Antibody mutations at the interface with CutA

The target was the bacterial divalent-cation tolerance protein CutA: MNFLEVQTTFSSREEAEKVCKALIEERLAACVNLYDTRSMYWWKGMIEEEGEVIAVFKTSEDKYDALSIKLKELHSYEIPMIVAVPIVKGSREYLSWLEESLEQGV

The starting design was an antibody Fv: VH: EVHLQQSGPELVKPGASVKMSCKTSGYDFLKIGIHWMKQSHGKSLEWIGGINLSLGQTTYNQKFKVRATLTVGRSSSTAYMDLRSLTSEDSAVYYCVRPRNHQGKVEQVWGAGTTVTVSS VL: DIVLTQSPGSLTVSLGQRATISCRASESIDDTPFNFLHWYQQKPGQSPKLLIYRASRLAFGIPARFNGSGSGTDFALTINPVEADDVATYFCQQDSETLSTFGGGTKLEIK

Predicted starting complex, target first:
């Protein structure tokens, strides 16, 4: 079983909480961590800066496509950042919990 | 809610300078880019330039770069535009706007405009 | 610079009918995070109001009777049905990372 951290950002905490709750309820992720962050990017020859909320989902590789599709459907951004990083190591007990949590909604 | 409050109308003579303001208000914790637009009566809009309220970084439409200067009052969250060597062609409404274009999401807040009239 | 040519320059329609406004770009507009075509409504004495972004997406609070379409160099704004509140000038805008340009405008009037 291959596990992933999948990341996205939201423009507000309210949106982040609403969307993330929906994804957990559908068992598309075992949990999500939410962080306040400051994003910087180029626009109009300037660096734009804004506060965002980053969400880091803990999930499995076989859930990624469904998670990504649902996240795109719910996200207010037209081209949301949705990127995955492999979990190369984790404690045995935590990874067992992660796998079990993804299967409870069946 | 974000709001842009622009300074009042200006009546000036040819060759003078004008400095107009755009104060941001609301609970927005962002250090944002403010852009300026010119609209001559009965004509389309022209982009003048933009400024980052946090860093003071500027970008200009080359057409306006010689005569326009964008600045910020960081403590007051106010953007300023100084327009120099005015002619009758500078008579226009000048808007400040907060465009947001992040990951394909487009949102905008517009000021009500500052009318500049250049008359001899 | 990308030149935007709007047609017609003015348009008179009856209440309840369809209005269509055209915007043609001198170069293809790639729909990317950095390059968009937008539509604005401007009523007399007011600042411009975003109607449509990225050619076809409704801005917040804009009624569905406004519709944007097109790609590449040919774009259209359709208002159907036209209501009295729609009397305004409409602008298309090409918005890019470095330079933004606007069409010349189309004035909509009701017969």
């Amino acid at each position: 079983m291959n596990f992933l951290e999948v990341q996205t950002t939201f423009s507000s905490r309210e949106e982040a909480e609403k969307v993330c709750k929906a994804l957990i309820e559908e068992r598309l992720a075992a949990c999500v961590n939410l962080y306040d962050t400051r994003s910087m990017y180029w626009w109009k020859g300037m660096i734009e800066e804004e506060g965002e909320v980053i969400a880091v989902f803990k999930t499995s590789e076989d859930k990624y496509d469904a998670l990504s599709i649902k996240l795109k459907e719910l996200h207010s951004y037209e081209i949301p950042m949705i990127v995955a990083v492999p979990i190369v190591k984790g404690s045995r007990e935590y990874l067992s919990w992660l796998e079990e949590s993804l299967e409870q909604g069946v | 809610e974000v709001h842009l409050q622009q300074s009042g109308p200006e009546l000036v003579k040819p060759g003078a300078s004008v400095k107009m303001s755009c104060k941001t208000s609301g609970y927005d914790f962002l250090k944002i880019g403010i852009h300026w637009m010119k609209q001559s009566h009965g004509k389309s809009l022209e982009w003048i330039g933009g400024i980052n309220l946090s860093l003071g970084q500027t970008t200009y439409n080359q057409k306006f770069k010689v005569r326009a200067t964008l600045t910020v009052g960081r403590s007051s969250s106010t953007a300023y535009m100084d327009l120099r060597s005015l002619t009758s062609e500078d008579s226009a409404v000048y808007y400040c706007v907060r465009p947001r274009n992040h990951q394909g999401k487009v949102e905008q807040v517009w000021g009500a405009g500052t009318t500049v009239t250049v008359s001899s | 610079d990308i030149v935007l040519t709007q047609s017609p320059g003015s348009l008179t329609v009856s209440l309840g009918q369809r209005a269509t406004i055209s915007c043609r770009a001198s170069e293809s507009i790639d729909d990317t995070p950095f390059n968009f075509l937008h539509w604005y409504q401007q009523k007399p004495g007011q600042s411009p109001k975003l109607l449509i972004y990225r050619a076809s997406r409704l801005a917040f609070g804009i009624p569905a009777r406004f519709n944007g379409s097109g790609s590449g160099t040919d774009f259209a704004l359709t208002i159907n049905p036209v209501e009295a509140d729609d009397v305004a000038t409409y602008f298309c805008q090409q918005d890019s990372e470095t330079l933004s340009t606007f069409g010349g405008g189309t004035k909509l009037e009701i017969k």

Residues are numbered sequentially along each chain, with H: for heavy, L: for light and no prefix for the target. All structures were modelled, and every effect on binding was judged by computation rather than measured.

The Fv sat across two target strands and the turn between them, from Y41 to E52. CDR-H1 and CDR-H2 lined M46 to G51, CDR-L3 met K44, and CDR-H3 reached from W43 to the loop S76 to M81, where CDR-L2 met E78. Each candidate was made from, and compared with, the best design so far, called the template.

1. H:H102L replaced a histidine that lay against Y41, E50 and Y77 and hydrogen-bonded to E52, while L:S96L altered a backbone partner of K44. The candidate came out behind in the prediction and could not be placed reliably. Leucine cannot make histidine's side-chain hydrogen bond, which may have mattered.

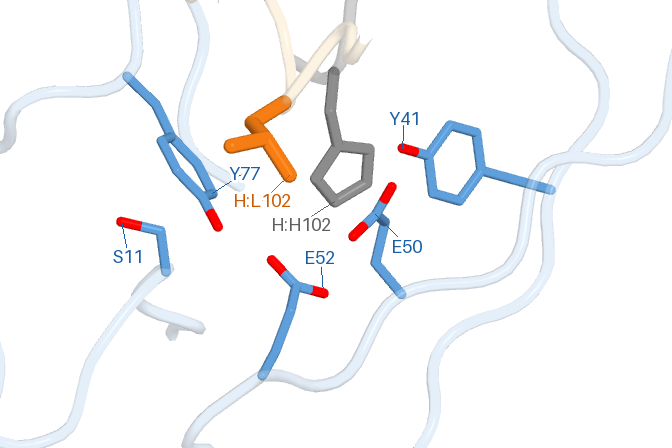
H:H102L near Y41, E50, E52 and Y77, with the old side chain gray, the new one orange and target residues blue. The close-ups each come from a single predicted structure, whose polar contacts are dashed; the discussion ignores those that don't recur across predictions.

2. H:G104Y changed a glycine that grazed E78 and I79, and L:S100Q a serine at the edge of K44. The pair was predicted to bind worse, with no dependable pose. A ring in place of glycine may have crowded or reshaped CDR-H3.

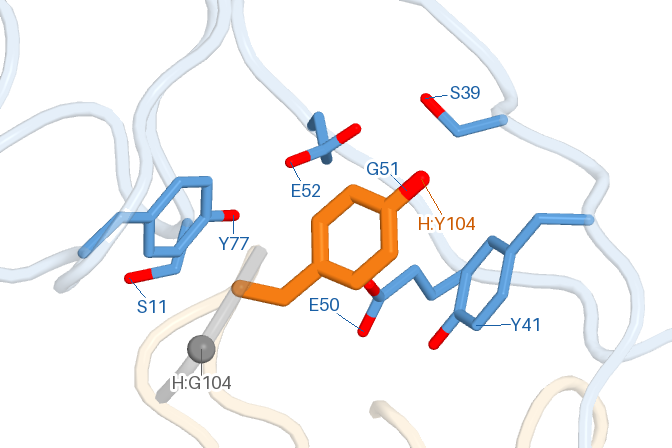
H:G104Y laid onto the template's pose, near Y41, E50, E52 and Y77.

3. H:I51E put a charge on a residue that brushed M46, and L:D95E lengthened the acid salt-bridged to K44. The prediction put this candidate behind, its position uncertain. The longer acid may have fitted K44 poorly, or the new charge may have disturbed CDR-H2.

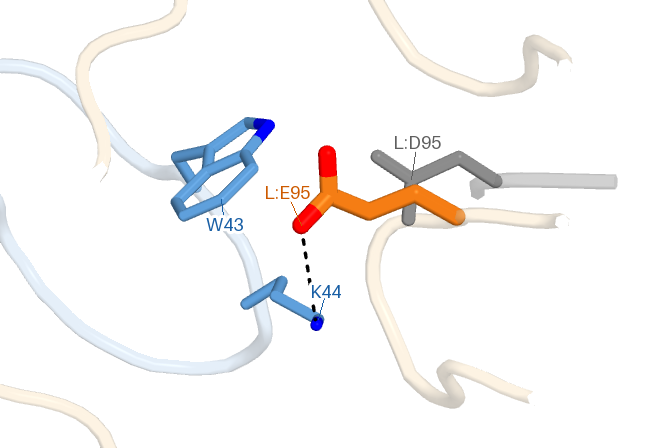
L:D95E beside W43 and K44.

4. H:P99I replaced a CDR-H3 proline without steady target contact, and L:E97P a glutamate whose backbone bonded to that of K44. This candidate came out far ahead in the prediction and became the template. H:I99 rested on W43, while L:P97 only skimmed K44. H:W47 gained packing on K44 and H:R100 on Y77, although H:H102 lost its packing on E50 and L:P33 on I79. Nonpolar cover for the tryptophan and a stiffer CDR-L3 could both have helped.

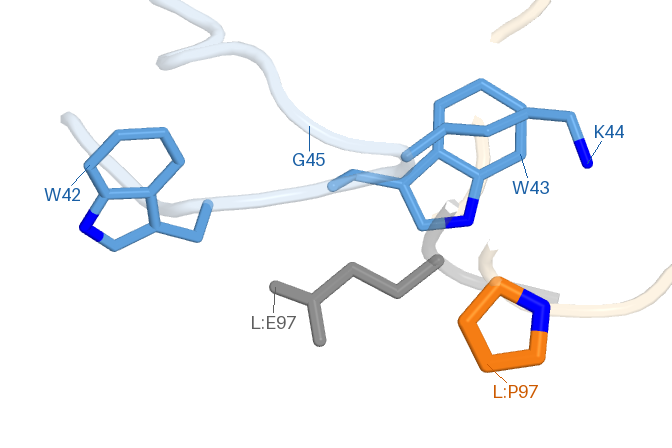
L:E97P beside the target's W42 to G45.

5. H:H35S shortened a residue lying against W43 and K44, and H:G50W enlarged one just within reach of M46. Predicted binding was far worse, and no clear pose emerged. Serine probably removed support for the target's turn, while tryptophan may have obstructed it.

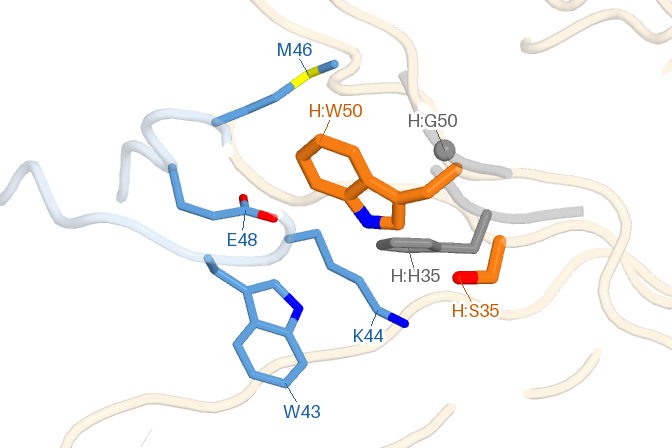
H:G50W and H:H35S near W43, K44, M46 and E48.

6. H:L30W replaced a leucine resting on E50, and L:Y53K a framework tyrosine hydrogen-bonded to E78. The candidate fell behind in the prediction. H:W30 only brushed E49, and L:K53 hardly reached E78 despite its complementary charge. H:K31 also lost its backbone bond to E49 and H:I32 its packing on E48, suggesting that CDR-H1 had shifted.

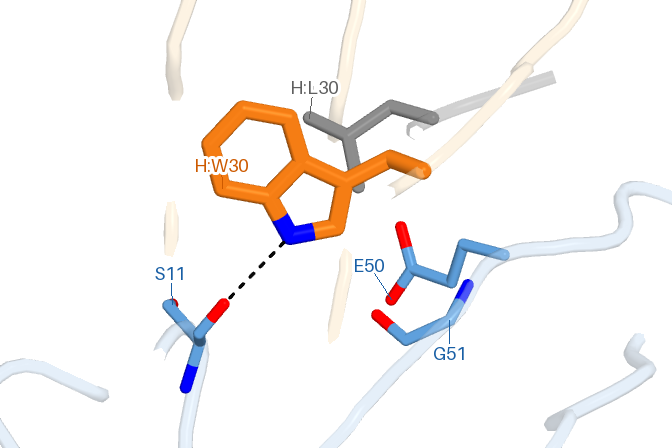
H:L30W near S11, E50 and G51.

7. H:I99A trimmed the isoleucine on W43, and L:Y53F removed the hydroxyl from the tyrosine bonded to E78. Together they were predicted to bind worse. L:F53 lay against E78 without bonding, H:A99 made no lasting contact, and the same two CDR-H1 contacts disappeared. Alanine was probably too short to cover W43, though the missing hydroxyl may have contributed.

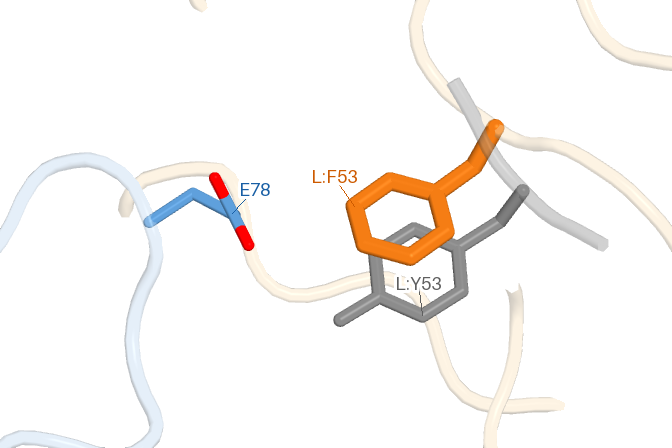
L:Y53F beside E78.

8. H:G50D added an acid at the glycine near M46, and L:F34Y a hydroxyl to a CDR-L1 ring with no regular target contact. The candidate came out far behind in the prediction, without a trustworthy pose. Like tryptophan, aspartate may have lacked room at H:50.

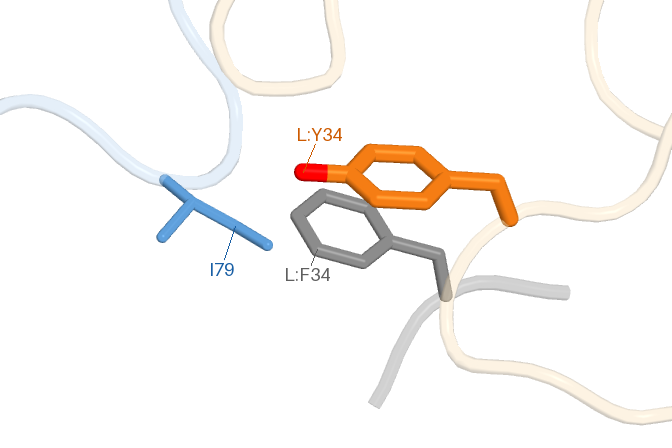
L:F34Y near I79.

9. H:K31D reversed the charge of a residue whose backbone bonded to E49, and H:N52Q lengthened one that bonded to the I47 backbone. The pair was predicted to bind better and became the template. H:D31 formed a salt bridge with R38, packed on E50 and bonded to the G51 backbone, while H:Q52 settled against M46. The H:L30 backbone now bonded to R38, and H:I32 took over the E49 backbone bond. These two gave up packing on E50 and E48 respectively, and H:Q57 lost a bond to G45. Pairing an acid with R38 plausibly helped, although neither mutation was tested alone.

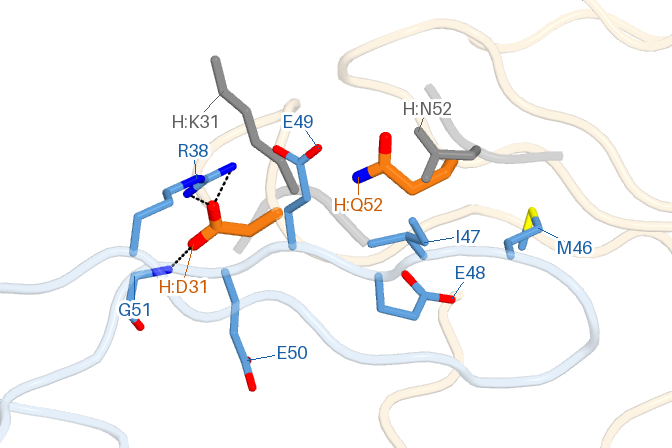
H:K31D and H:N52Q with R38 and the stretch from M46 to G51.

10. H:G104P constrained the glycine bordering E78 and I79, and L:Y53H replaced the tyrosine that packed and bonded against E78. The prediction left this candidate far behind and its placement unresolved. CDR-H3 may have needed glycine's backbone freedom, and histidine may have fallen short of E78.

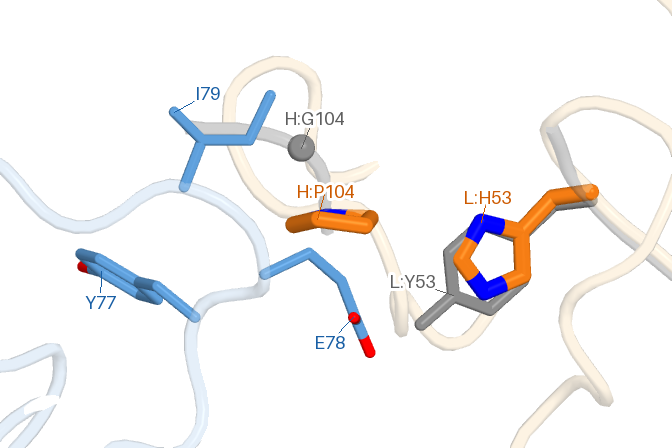
H:G104P and L:Y53H laid onto the template's pose, near Y77, E78 and I79.

11. H:L30N changed the residue whose backbone bonded to R38, and L:D95A removed the acid that touched W43 and paired with K44. This candidate was predicted to bind far worse and had no reliable pose. Loss of the salt bridge was the likelier cause, since asparagine could still have offered a backbone bond.

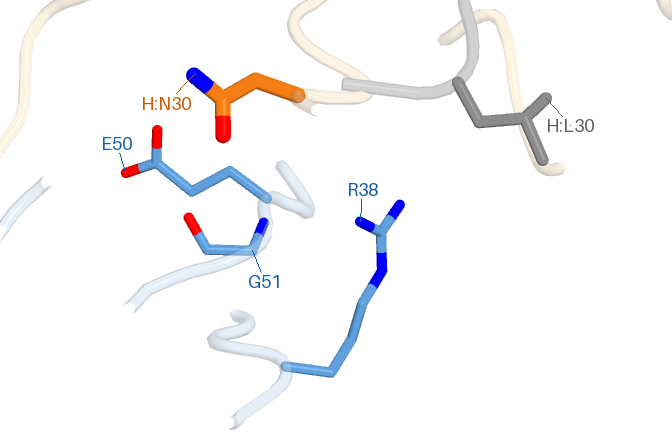
H:L30N laid onto the template's pose, near R38, E50 and G51.

12. L:R54K altered an arginine on the fringe of E78 and I79, and L:L99Y a leucine that scarcely met K44. The candidate landed far behind in the prediction, with its pose in doubt. Such light contacts did not explain so large a loss.

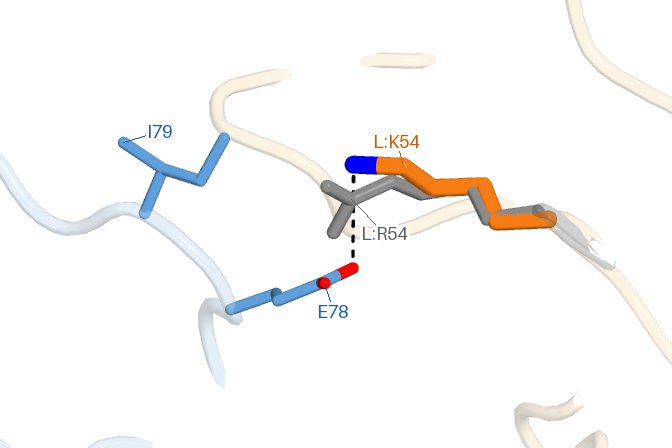
L:R54K near E78 and I79.

13. H:D31Y replaced the acid engaging R38, E50 and G51, while H:I32G stripped the side chain from a residue that lay on E50 and bonded to the E49 backbone. Binding was predicted to be far worse, and the Fv could not be placed with confidence. Removing the charge while loosening the loop probably undermined CDR-H1.

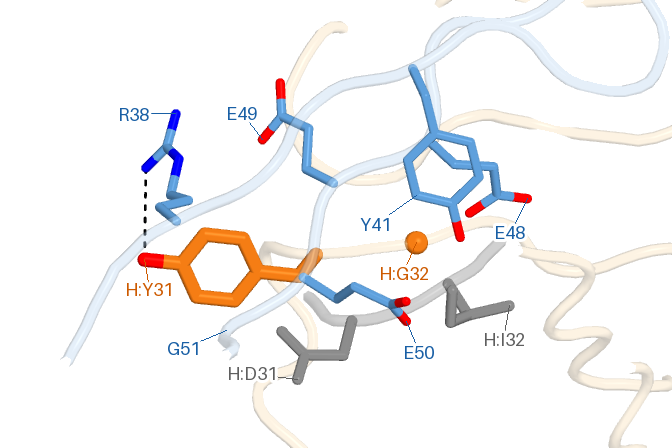
H:D31Y and H:I32G with R38, Y41 and E48 to G51.

14. H:R100K changed the arginine that paired with E50 and both packed and bonded against Y77, and L:R57M removed a salt bridge to E78. This candidate came out far behind in the prediction, lacking a credible pose. Lysine kept the charge but not arginine's flat, multiply bonding tip, and methionine was neutral, so both acidic sites may have suffered.

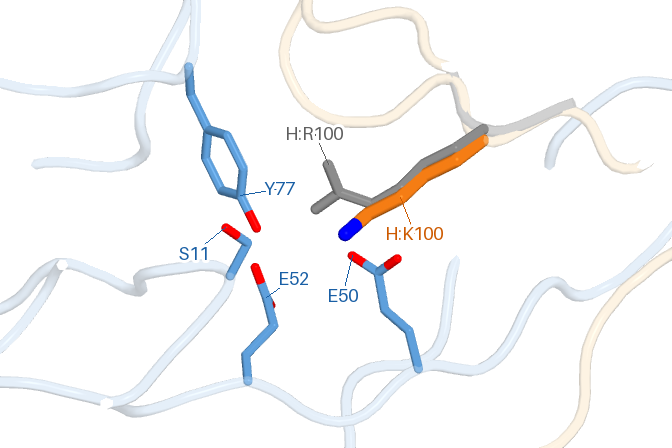
H:R100K among S11, E50, E52 and Y77.

15. H:G50S added a small side chain near M46. H:Q103K replaced a glutamine that lay on Y77 and P80 and bonded to the backbones of E78, I79 and M81. The pair was predicted to bind far worse, and no convincing pose was found. Lysine may have fitted badly in glutamine's snug polar site, but even serine might have been too large at H:50.

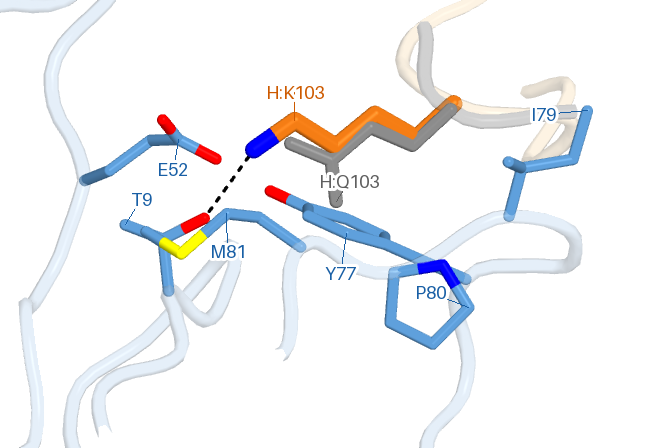
H:Q103K with T9, Y77, I79, P80 and M81.

16. H:L53A shortened a CDR-H2 residue without steady contact, and H:Q57M replaced a glutamine that touched M46 and bonded to the I47 backbone. The candidate came out ahead in the prediction and became the template. H:M57 spread across W42, M46 and I47, H:A53 stayed clear of the target, and H:D31 lost its bond to G51. A flexible nonpolar side chain probably suited this hydrophobic patch, though an indirect effect of the alanine remained possible.

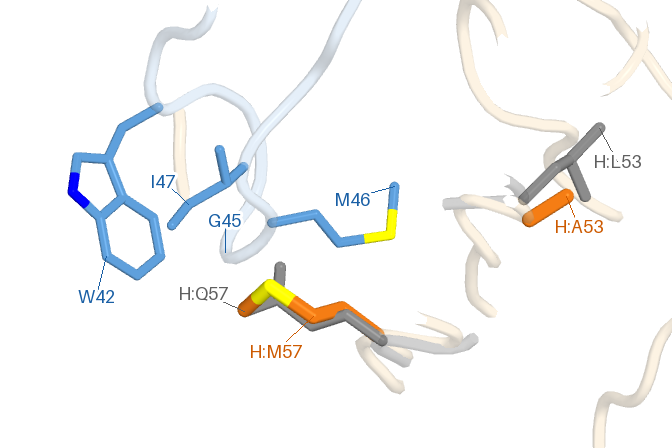
H:Q57M and H:L53A near W42, G45, M46 and I47.

17. H:L30D placed an acid where the backbone bonded to R38, and H:K105L replaced a lysine lying on Y77. The candidate came out about level in the prediction, so the template stayed. H:L105 still rested on Y77, H:D30 only grazed R38 and E49, and L:Y53 lost its hydrogen bond to E78. The Y77 contact apparently did not need a charge, and that E78 bond may have been dispensable.

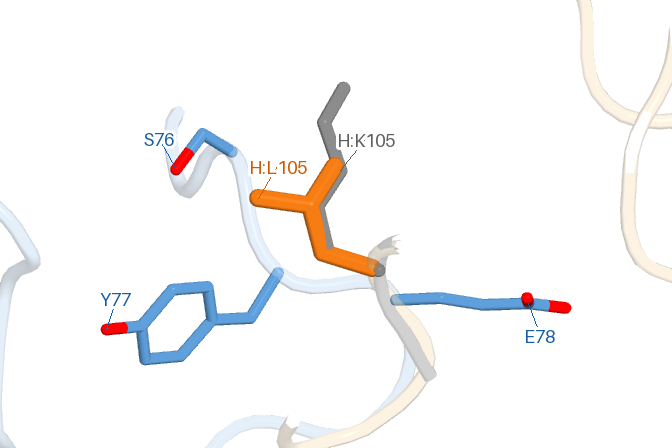
H:K105L beside S76, Y77 and E78.

The best design was candidate 16, carrying H:K31D, H:N52Q, H:L53A, H:Q57M, H:P99I and L:E97P. It had a confidently modelled interface and was predicted to bind far better than the start: VH: EVHLQQSGPELVKPGASVKMSCKTSGYDFLDIGIHWMKQSHGKSLEWIGGIQASLGMTTYNQKFKVRATLTVGRSSSTAYMDLRSLTSEDSAVYYCVRIRNHQGKVEQVWGAGTTVTVSS VL: DIVLTQSPGSLTVSLGQRATISCRASESIDDTPFNFLHWYQQKPGQSPKLLIYRASRLAFGIPARFNGSGSGTDFALTINPVEADDVATYFCQQDSPTLSTFGGGTKLEIK

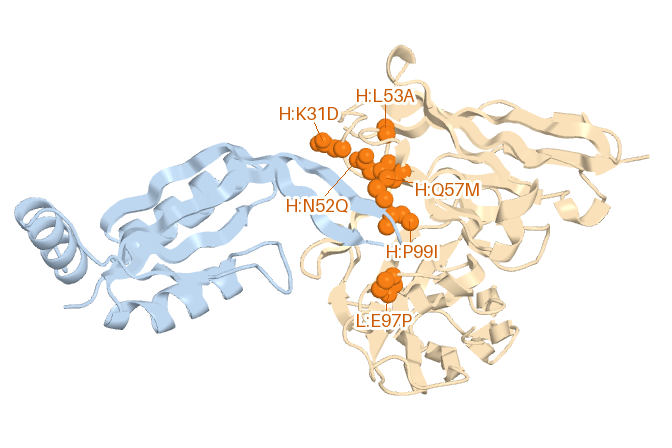
The final complex, with the target pale blue, the binder pale orange and side chains that differ from the start as orange spheres.

Because mutations came in pairs, the preferences at single positions are inferences. The predictions favor matched charges: aspartate at H:31 for R38 and at L:95 for K44, and arginine at H:100 for E50 and E52 and at L:57 for E78. They favor methionine at H:57 over W42, M46 and I47, with H:Q52 alongside. Isoleucine at H:99 and proline at L:97 were favored together, although only the proline kept a clear contact in the final model, through its backbone to K44 and G45.

The predictions also favor keeping H:H35 against K44, H:H102 against Y41, Y77 and E52, H:Q103 along the loop from Y77 to M81, and L:Y53 beside E78. H:105 accepted either lysine or leucine on Y77. They argue against replacing the glycines at H:50 and H:104, removing the salt bridges, or assuming that a side chain of the same charge will fit equally well.